Designing a nanobody against PqqA binding protein

The target is PqqA binding protein from Hyphomicrobiales, possibly a single domain of it: MSGEAPPLSPAVVPRLPRGVRFSRDEARGRFVLLAPERILEPDEIAVEILRRIDGEATLGEIVDQLARDFAAPREEVAADVEEFLRGLNEKGMIEL

The starting nanobody, numbered sequentially along the chain: QVQLVESGGGLVQAGGSLRLSCVVSGSTFSGYEIGWYRQAPGKQRELVAAIAAFGRTEYVDSVKGRFTISKDNAKKTVYLQMNSLKPEDTADYFCNLRDDFFGKDEVWGQGTQVTVSS

Folding the sequences together gives this model.
Amino acid sequence: MSGEAPPLSPAVVPRLPRGVRFSRDEARGRFVLLAPERILEPDEIAVEILRRIDGEATLGEIVDQLARDFAAPREEVAADVEEFLRGLNEKGMIEL
Amino acid sequence: QVQLVESGGGLVQAGGSLRLSCVVSGSTFSGYEIGWYRQAPGKQRELVAAIAAFGRTEYVDSVKGRFTISKDNAKKTVYLQMNSLKPEDTADYFCNLRDDFFGKDEVWGQGTQVTVSS
Repeated sequence: MSGEAPPLSPAVVPRLPRGVRFSRDEARGRFVLLAPERILEPDEIAVEILRRIDGEATLGEIVDQLARDFAAPREEVAADVEEFLRGLNEKGMIEL
Repeated sequence: QVQLVESGGGLVQAGGSLRLSCVVSGSTFSGYEIGWYRQAPGKQRELVAAIAAFGRTEYVDSVKGRFTISKDNAKKTVYLQMNSLKPEDTADYFCNLRDDFFGKDEVWGQGTQVTVSS
């Protein structure tokens, strides 16, 4: 029997760990997520989530901003953001 | 492993309706673009409708106003409601999951046949 992970607290403040950077690749005109052993190229949605990860905004605030900015249903935005953060956390590329 | 299972196809008279379901299992559902594609015999597979992260939808012109894509995050299911069906809608319908935030990985279902008779 496998269980689903519990929802992340809306009070959590995501931040990039030391050695991980979200940066613009000026030569290619796109964003990258840089880590010690690899470079990841986020898609358009991942970029928009990463833009709002500043080490100060809570998950709840990030979801509110995205739902407003994209005129999107908050529940769907929350599910997508949480899934993104869990995926990054499994990769060791975000601290929650 | 991510798996996609389509259902809801069948034989229907022109003007009728069908609702296709695509159940996603394995790992992740949120954050992906999930789409319905179709392929008639001897033709290339074409996009019918897609629902992206944050709920944005896209449709091929020939189905606009007749088909509606939607999703249920709790059930990890994407639906295609097909109304006012026409014989040219006859095809094998496939659901597709793409983009894992960092790449172009794709997963396809096995397909479900829709036959629209006149």

Every structure, and every gain, loss or neutral effect described here, is a computational estimate rather than a measurement.

The first candidate makes the change S30K in CDR1. The starting nanobody is the reference, the best design so far, and it has no reliable placement on the target, so S30 has no assignable partner. The predicted effect is negative. The lysine variant cannot be placed reliably either, leaving no contacts to explain the loss.

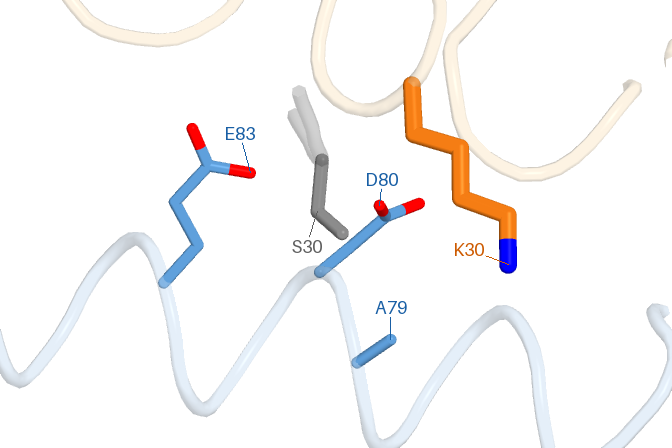
S30K beside target A79, D80 and E83, with the old side chain in gray, the new one in orange and target residues in blue. Dashes in these pictures mark polar contacts in a single prediction; the text counts only contacts that most of the models share.

Next comes G31R+G55W+D99N+F102Y, spread over all three CDRs, again with no known contacts for the old residues. This candidate underperforms in silico. Its binding mode remains uncertain, and the four changes cannot be judged separately.

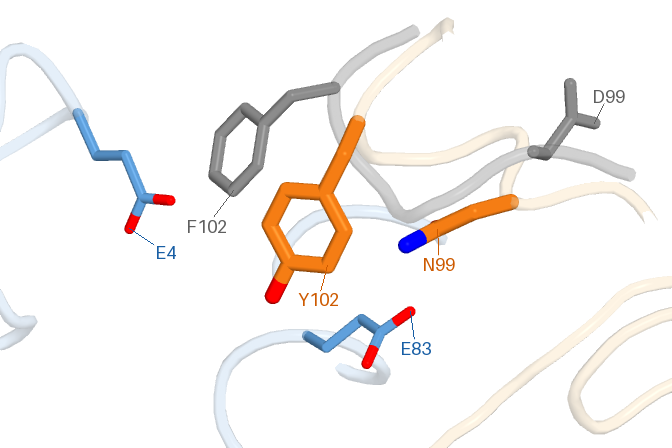
F102Y and D99N with target E4 and E83, the old binder laid onto the new pose.

S30K+F101V pairs the CDR1 lysine with a smaller hydrophobic residue in CDR3, where the partners of F101 are still undefined. The pair is predicted to be deleterious. No dependable complex emerges, and since S30K loses on its own, the valine's share is unclear.

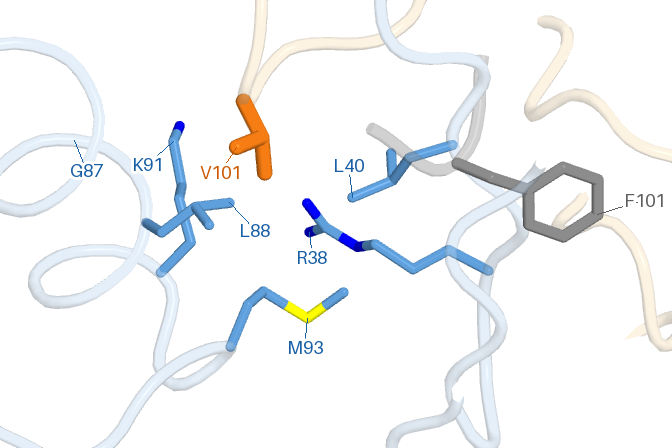
F101V with target L40, L88, K91 and M93, the old binder laid onto the new pose.

T28Q+F102Y lengthens a polar side chain in CDR1 and adds a hydroxyl to a CDR3 ring, neither at a position with established contacts. The modelled interaction gets weaker. The placement is still too uncertain to suggest why, and the starting sequence remains the reference.

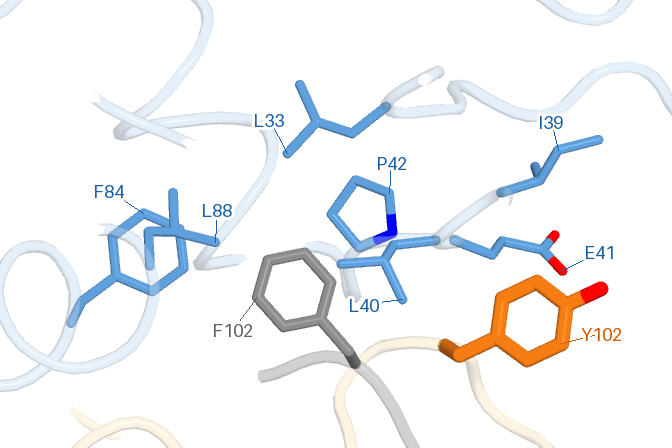
F102Y among target L40, E41, P42, F84 and L88.

D100A removes a carboxylate from CDR3, at another position with no assignable partner. The change is predicted to be beneficial, and this candidate becomes the reference. The nanobody now has a credible position on the target, with A100 just grazing target D43. Alanine adds little contact, so the likely gain is relief from repulsion: an aspartate here would approach an acidic stretch that includes target E41 and D43.

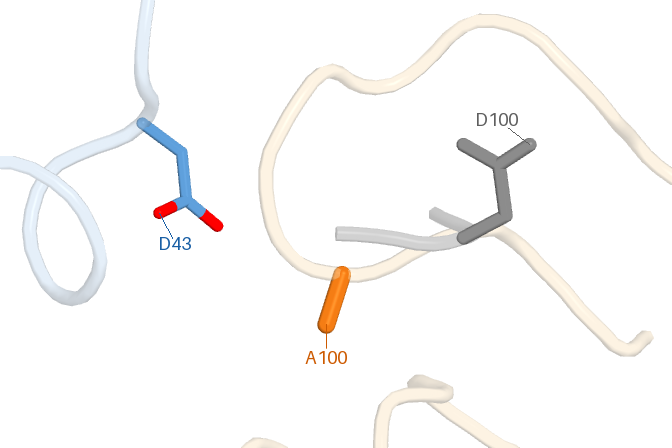
D100A beside target D43, the old binder laid onto the new pose.

F54M+K104E alters CDR2 and CDR3. The binder's F54 nestles among target I45, I49, L66, F70, V77, D80 and V81, and its backbone hydrogen-bonds to D80, while K104 only brushes target L40. The pair is predicted to diminish binding sharply, and the model no longer settles on a binding mode. Flexible methionine may fill the hydrophobic pocket less well than a ring, and glutamate makes CDR3 more negative against an acidic target. Either could be responsible.

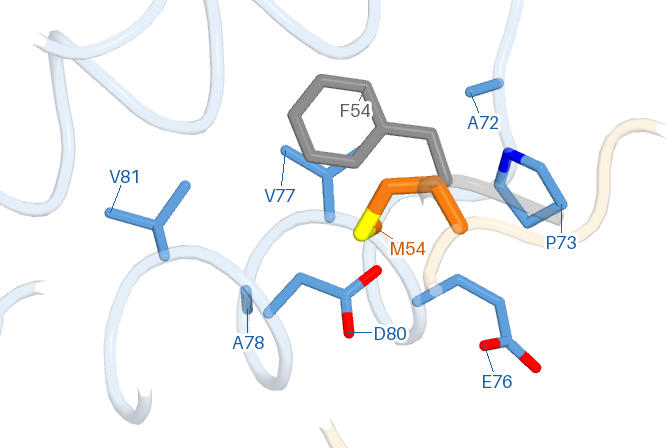
F54M near target E76, V77, D80 and V81, the variant laid onto the earlier design's pose.

In S30A+F102W, the old serine rests against target A79, and the old phenylalanine covers target L40, E41, P42, F84 and L88. The modelled interaction gets much stronger, and both changes enter the reference. A30 reaches target E83 as well as A79, and W102 keeps the same partners as before. Nearby, the binder's R98 gains a salt bridge to target D43 and F101 meets target E83, while T28 loses its hydrogen bond and packing with E83 and F54 loses target V81. The larger indole plausibly buries more of a mostly hydrophobic patch, but the alanine may contribute too.

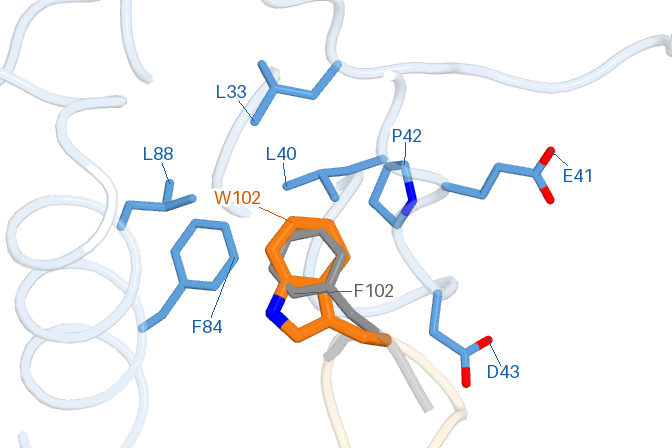
F102W among target L40, E41, P42, F84 and L88.

A30S+R56E restores the serine and reverses a charge in CDR2. In the reference, A30 touches target A79 and E83, and R56 lies against target A72. The predicted effect is negative. S30 keeps both partners, whereas E56 has no lasting contact with the target. Lost packing and added negative charge make the glutamate a reasonable suspect, although a cost from the serine cannot be excluded.

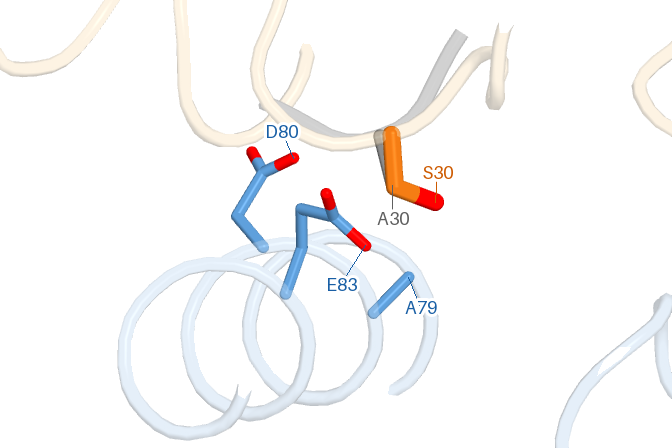
A30S beside target A79, D80 and E83.

F29L+Y32H+R56F+T57I changes both CDR1 and CDR2. Of the old residues, only R56 consistently touches the target, at A72. This candidate outperforms the reference in silico, and all four changes are carried forward. F56 keeps A72 and adds target F70, while L29, H32 and I57 make no regular contact and the binder's F101 loses target I45. The new pairing of aromatic residues is the most visible explanation, but the other three changes could help by shaping the loops.

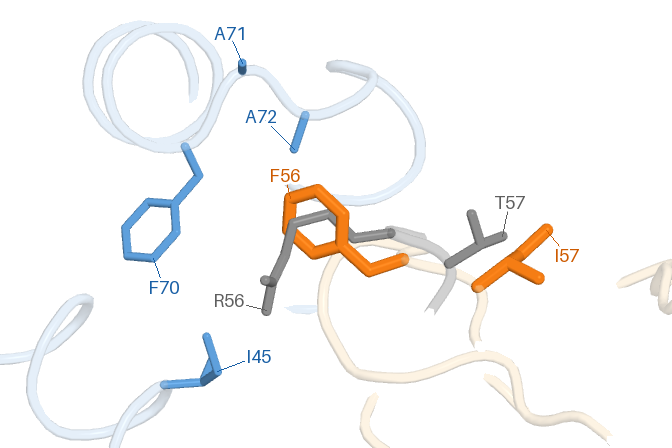
R56F and T57I near target I45, F70, A71 and A72.

F101L replaces a CDR3 ring that contacts target A46, D80, E83 and F84, at a position whose backbone hydrogen-bonds to that of target D43. The modelled interaction gets weaker. Leucine preserves the hydrogen bond and the packing against A46 and F84, but no longer reaches D80 or E83. Hydrophobicity alone seems insufficient here, and the site probably needs the span of a ring.

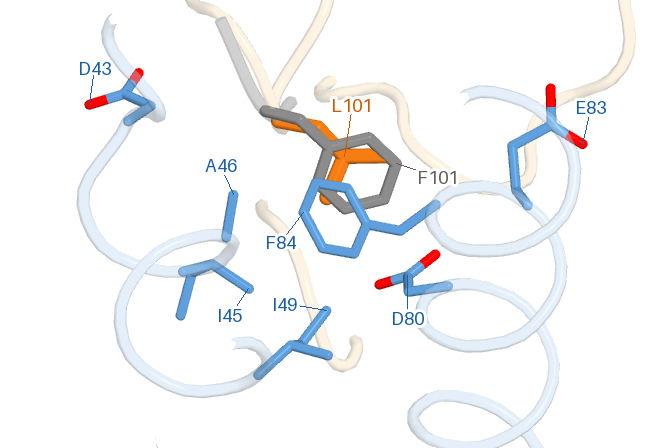
F101L among target D43, A46, D80, E83 and F84.

A30S+G31R+A53V+F56W enlarges four interface residues. A30 now contacts only target A79, the G31 backbone hydrogen-bonds to target D80, A53 sits against target I45, and F56 meets target F70 and A72. The set is predicted to be strongly deleterious, and the complex can no longer be modelled with confidence. Crowding at the small positions 31 and 53 is plausible, but no one change can be blamed.

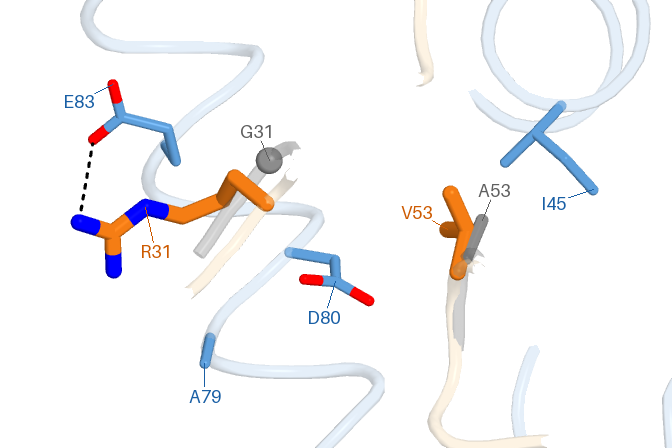
G31R and A53V near target I45, A79, D80 and E83.

T28N changes a CDR1 threonine that lightly touches target E83. It is predicted to be neutral and is not kept. The asparagine does form a hydrogen bond to E83, but at the edge of the interface such a bond may be worth little more than the bonds to water it replaces.

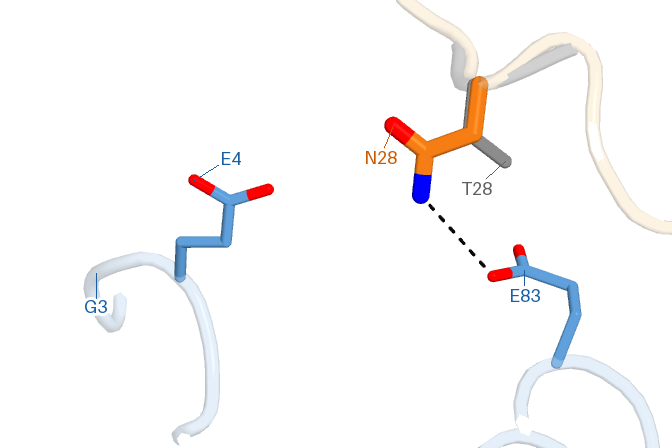
T28N with target G3, E4 and E83.

With F54L+G103R, the pocket residue changes alongside a CDR3 glycine. F54 contacts target I45, L66, F70, V77 and D80, and G103 skims target D43. The predicted effect is strongly negative. L54 keeps the backbone hydrogen bond to D80 and picks up target A72, but loses its packing against L66 and D80. R103 lies against D43 and forms a salt bridge with it, yet also approaches the target's positively charged R30. An underfilled pocket, charge repulsion or the loss of a flexible glycine could each outweigh the new ion pair.

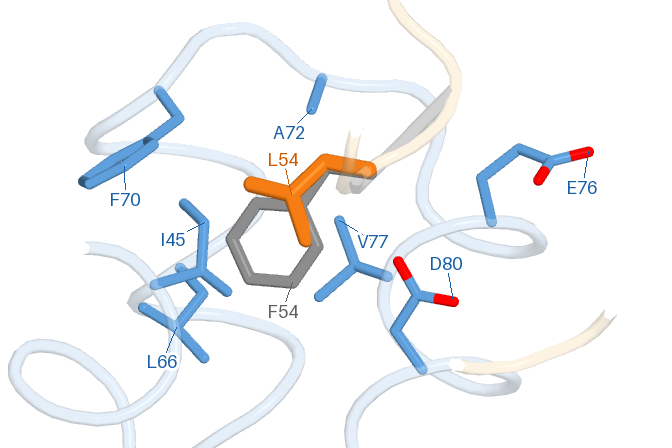
F54L among target I45, L66, F70, A72, V77 and D80.

G26Y+G31N+W102I+G103Y replaces three glycines and the CDR3 tryptophan. G26 has no regular partner, G31 bonds through its backbone to target D80, W102 covers the patch around target L40 and F84, and G103 grazes target D43. The candidate underperforms badly in silico. Y26 still contacts nothing, N31 keeps the bond and adds target E83 and F84, and Y103 reaches target L40 and K91, but I102 gives up target E41 and L88. Elsewhere F54 gains target I49 and V81, F56 loses target A72, and the binder's E33 comes close to the like-charged target D43. Poorer coverage at 102 and strain from replacing glycines are both possible causes.

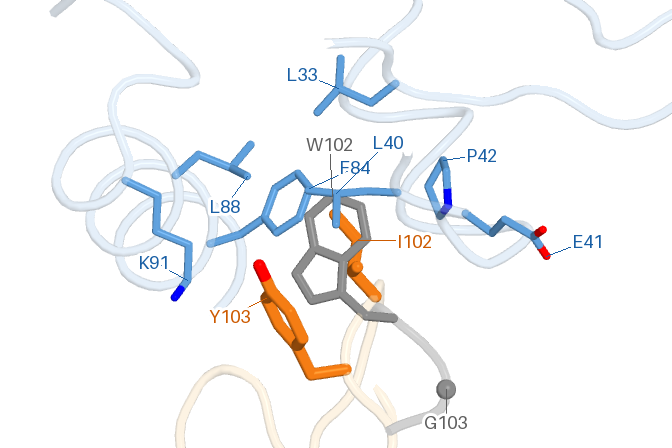
W102I and G103Y with target L40, P42, F84, L88 and K91.

G31V changes only the CDR1 glycine whose backbone bonds to target D80. It is predicted to diminish binding greatly. Valine touches target E83 and the binder's F101 gains target I49, but the hydrogen bond is gone. Glycine probably lets this loop lie close against the target helix. The earlier asparagine retained the bond in a candidate that also fared badly, so room or backbone shape may matter as well.

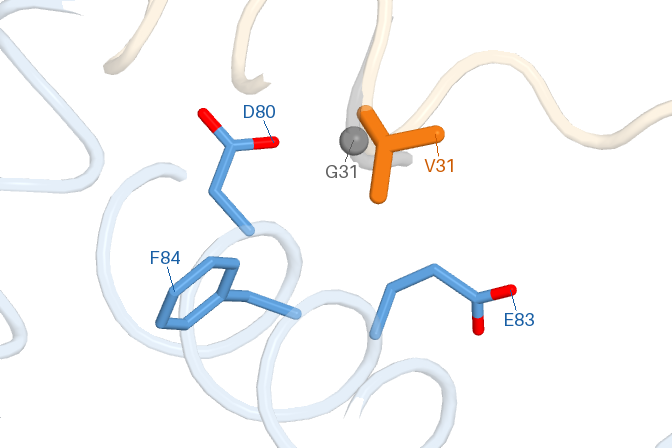
G31V beside target D80, E83 and F84.

G26N+G55N replaces a CDR1 glycine with no regular contact and a CDR2 glycine in slight contact with target E76. The modelled interaction stays about the same, so the reference stands. N26 remains unengaged, and N55 leans on target P73 and E76. The binder's N73 gains a hydrogen bond to E76 and F54 adds target I49, while F56 loses target A72. These shifts may simply cancel, and both positions appear to have room for asparagine.

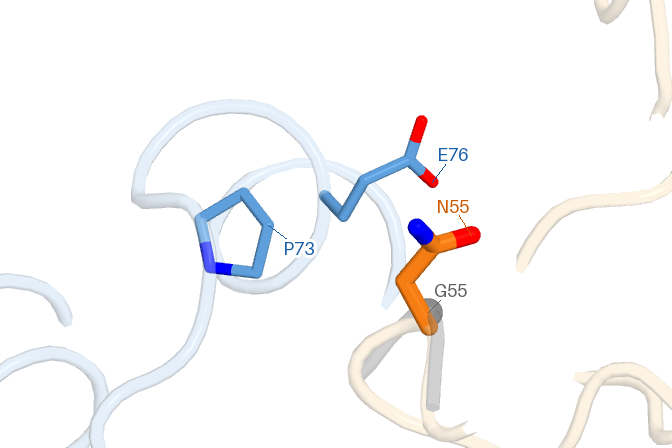
G55N beside target P73 and E76.

F56Y adds a hydroxyl to the CDR2 ring that rests on target F70 and A72. The predicted effect is neutral, and phenylalanine stays. Tyrosine keeps its packing against F70 and hydrogen-bonds to that residue's backbone, but loses A72, apparently an even trade.

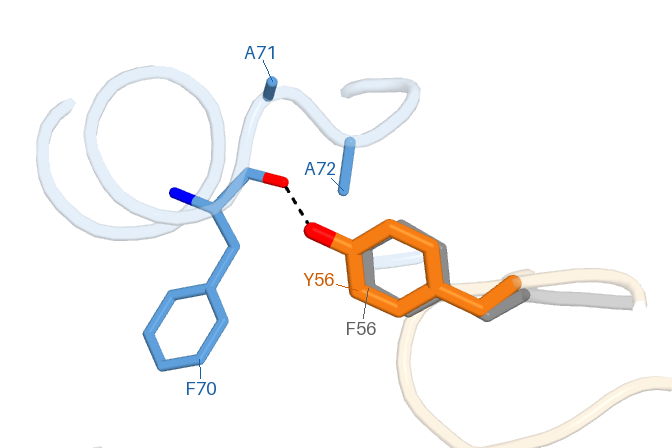
F56Y with target F70, A71 and A72.

The best design overall carries F29L+S30A+Y32H+R56F+T57I+D100A+F102W. It has a confidently modelled interface and far outperforms the starting nanobody in silico.

Its sequence is: QVQLVESGGGLVQAGGSLRLSCVVSGSTLAGHEIGWYRQAPGKQRELVAAIAAFGFIEYVDSVKGRFTISKDNAKKTVYLQMNSLKPEDTADYFCNLRDAFWGKDEVWGQGTQVTVSS

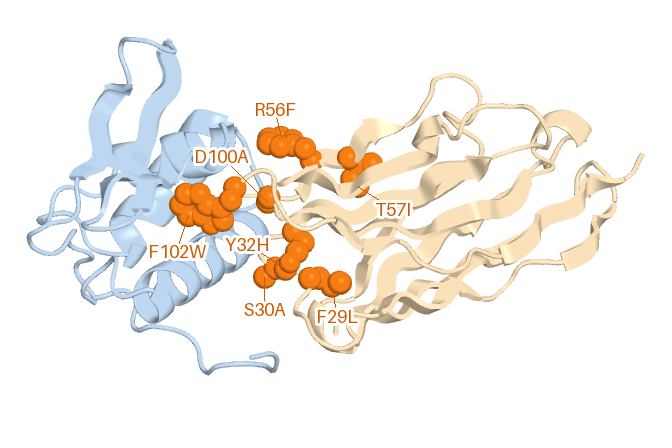
The whole final complex, with the target in pale blue, the binder in pale orange and the side chains that differ from the start as orange spheres.

Against this target, the predictions favor aromatic side chains on two neighbouring hydrophobic surfaces. In CDR2, F54 fills the pocket lined by target I45, L66, F70 and V77, with phenylalanine or tyrosine at 56 resting on target F70. In CDR3, F101 spans target A46, D80, E83 and F84, and W102 covers target L40, P42, F84 and L88. The need for a ring is clearest at 101, since the other three positions lacked one only in candidates differing at several sites. Backbone hydrogen bonds from binder 31 and 54 to target D80, and from 101 to target D43, anchor this packing, and framework K71 forms a salt bridge with target E76.

The predictions also favor glycine at binder position 31 and alanine over aspartate at 100, while the alanines at 30 and 53 fit against target A79 and I45 on less direct evidence. They argue against bulk at 31, aliphatic replacements for the rings and, more tentatively, added acidic residues at 56 or 104. Extra hydrogen bonds around the rim bring no predicted gain.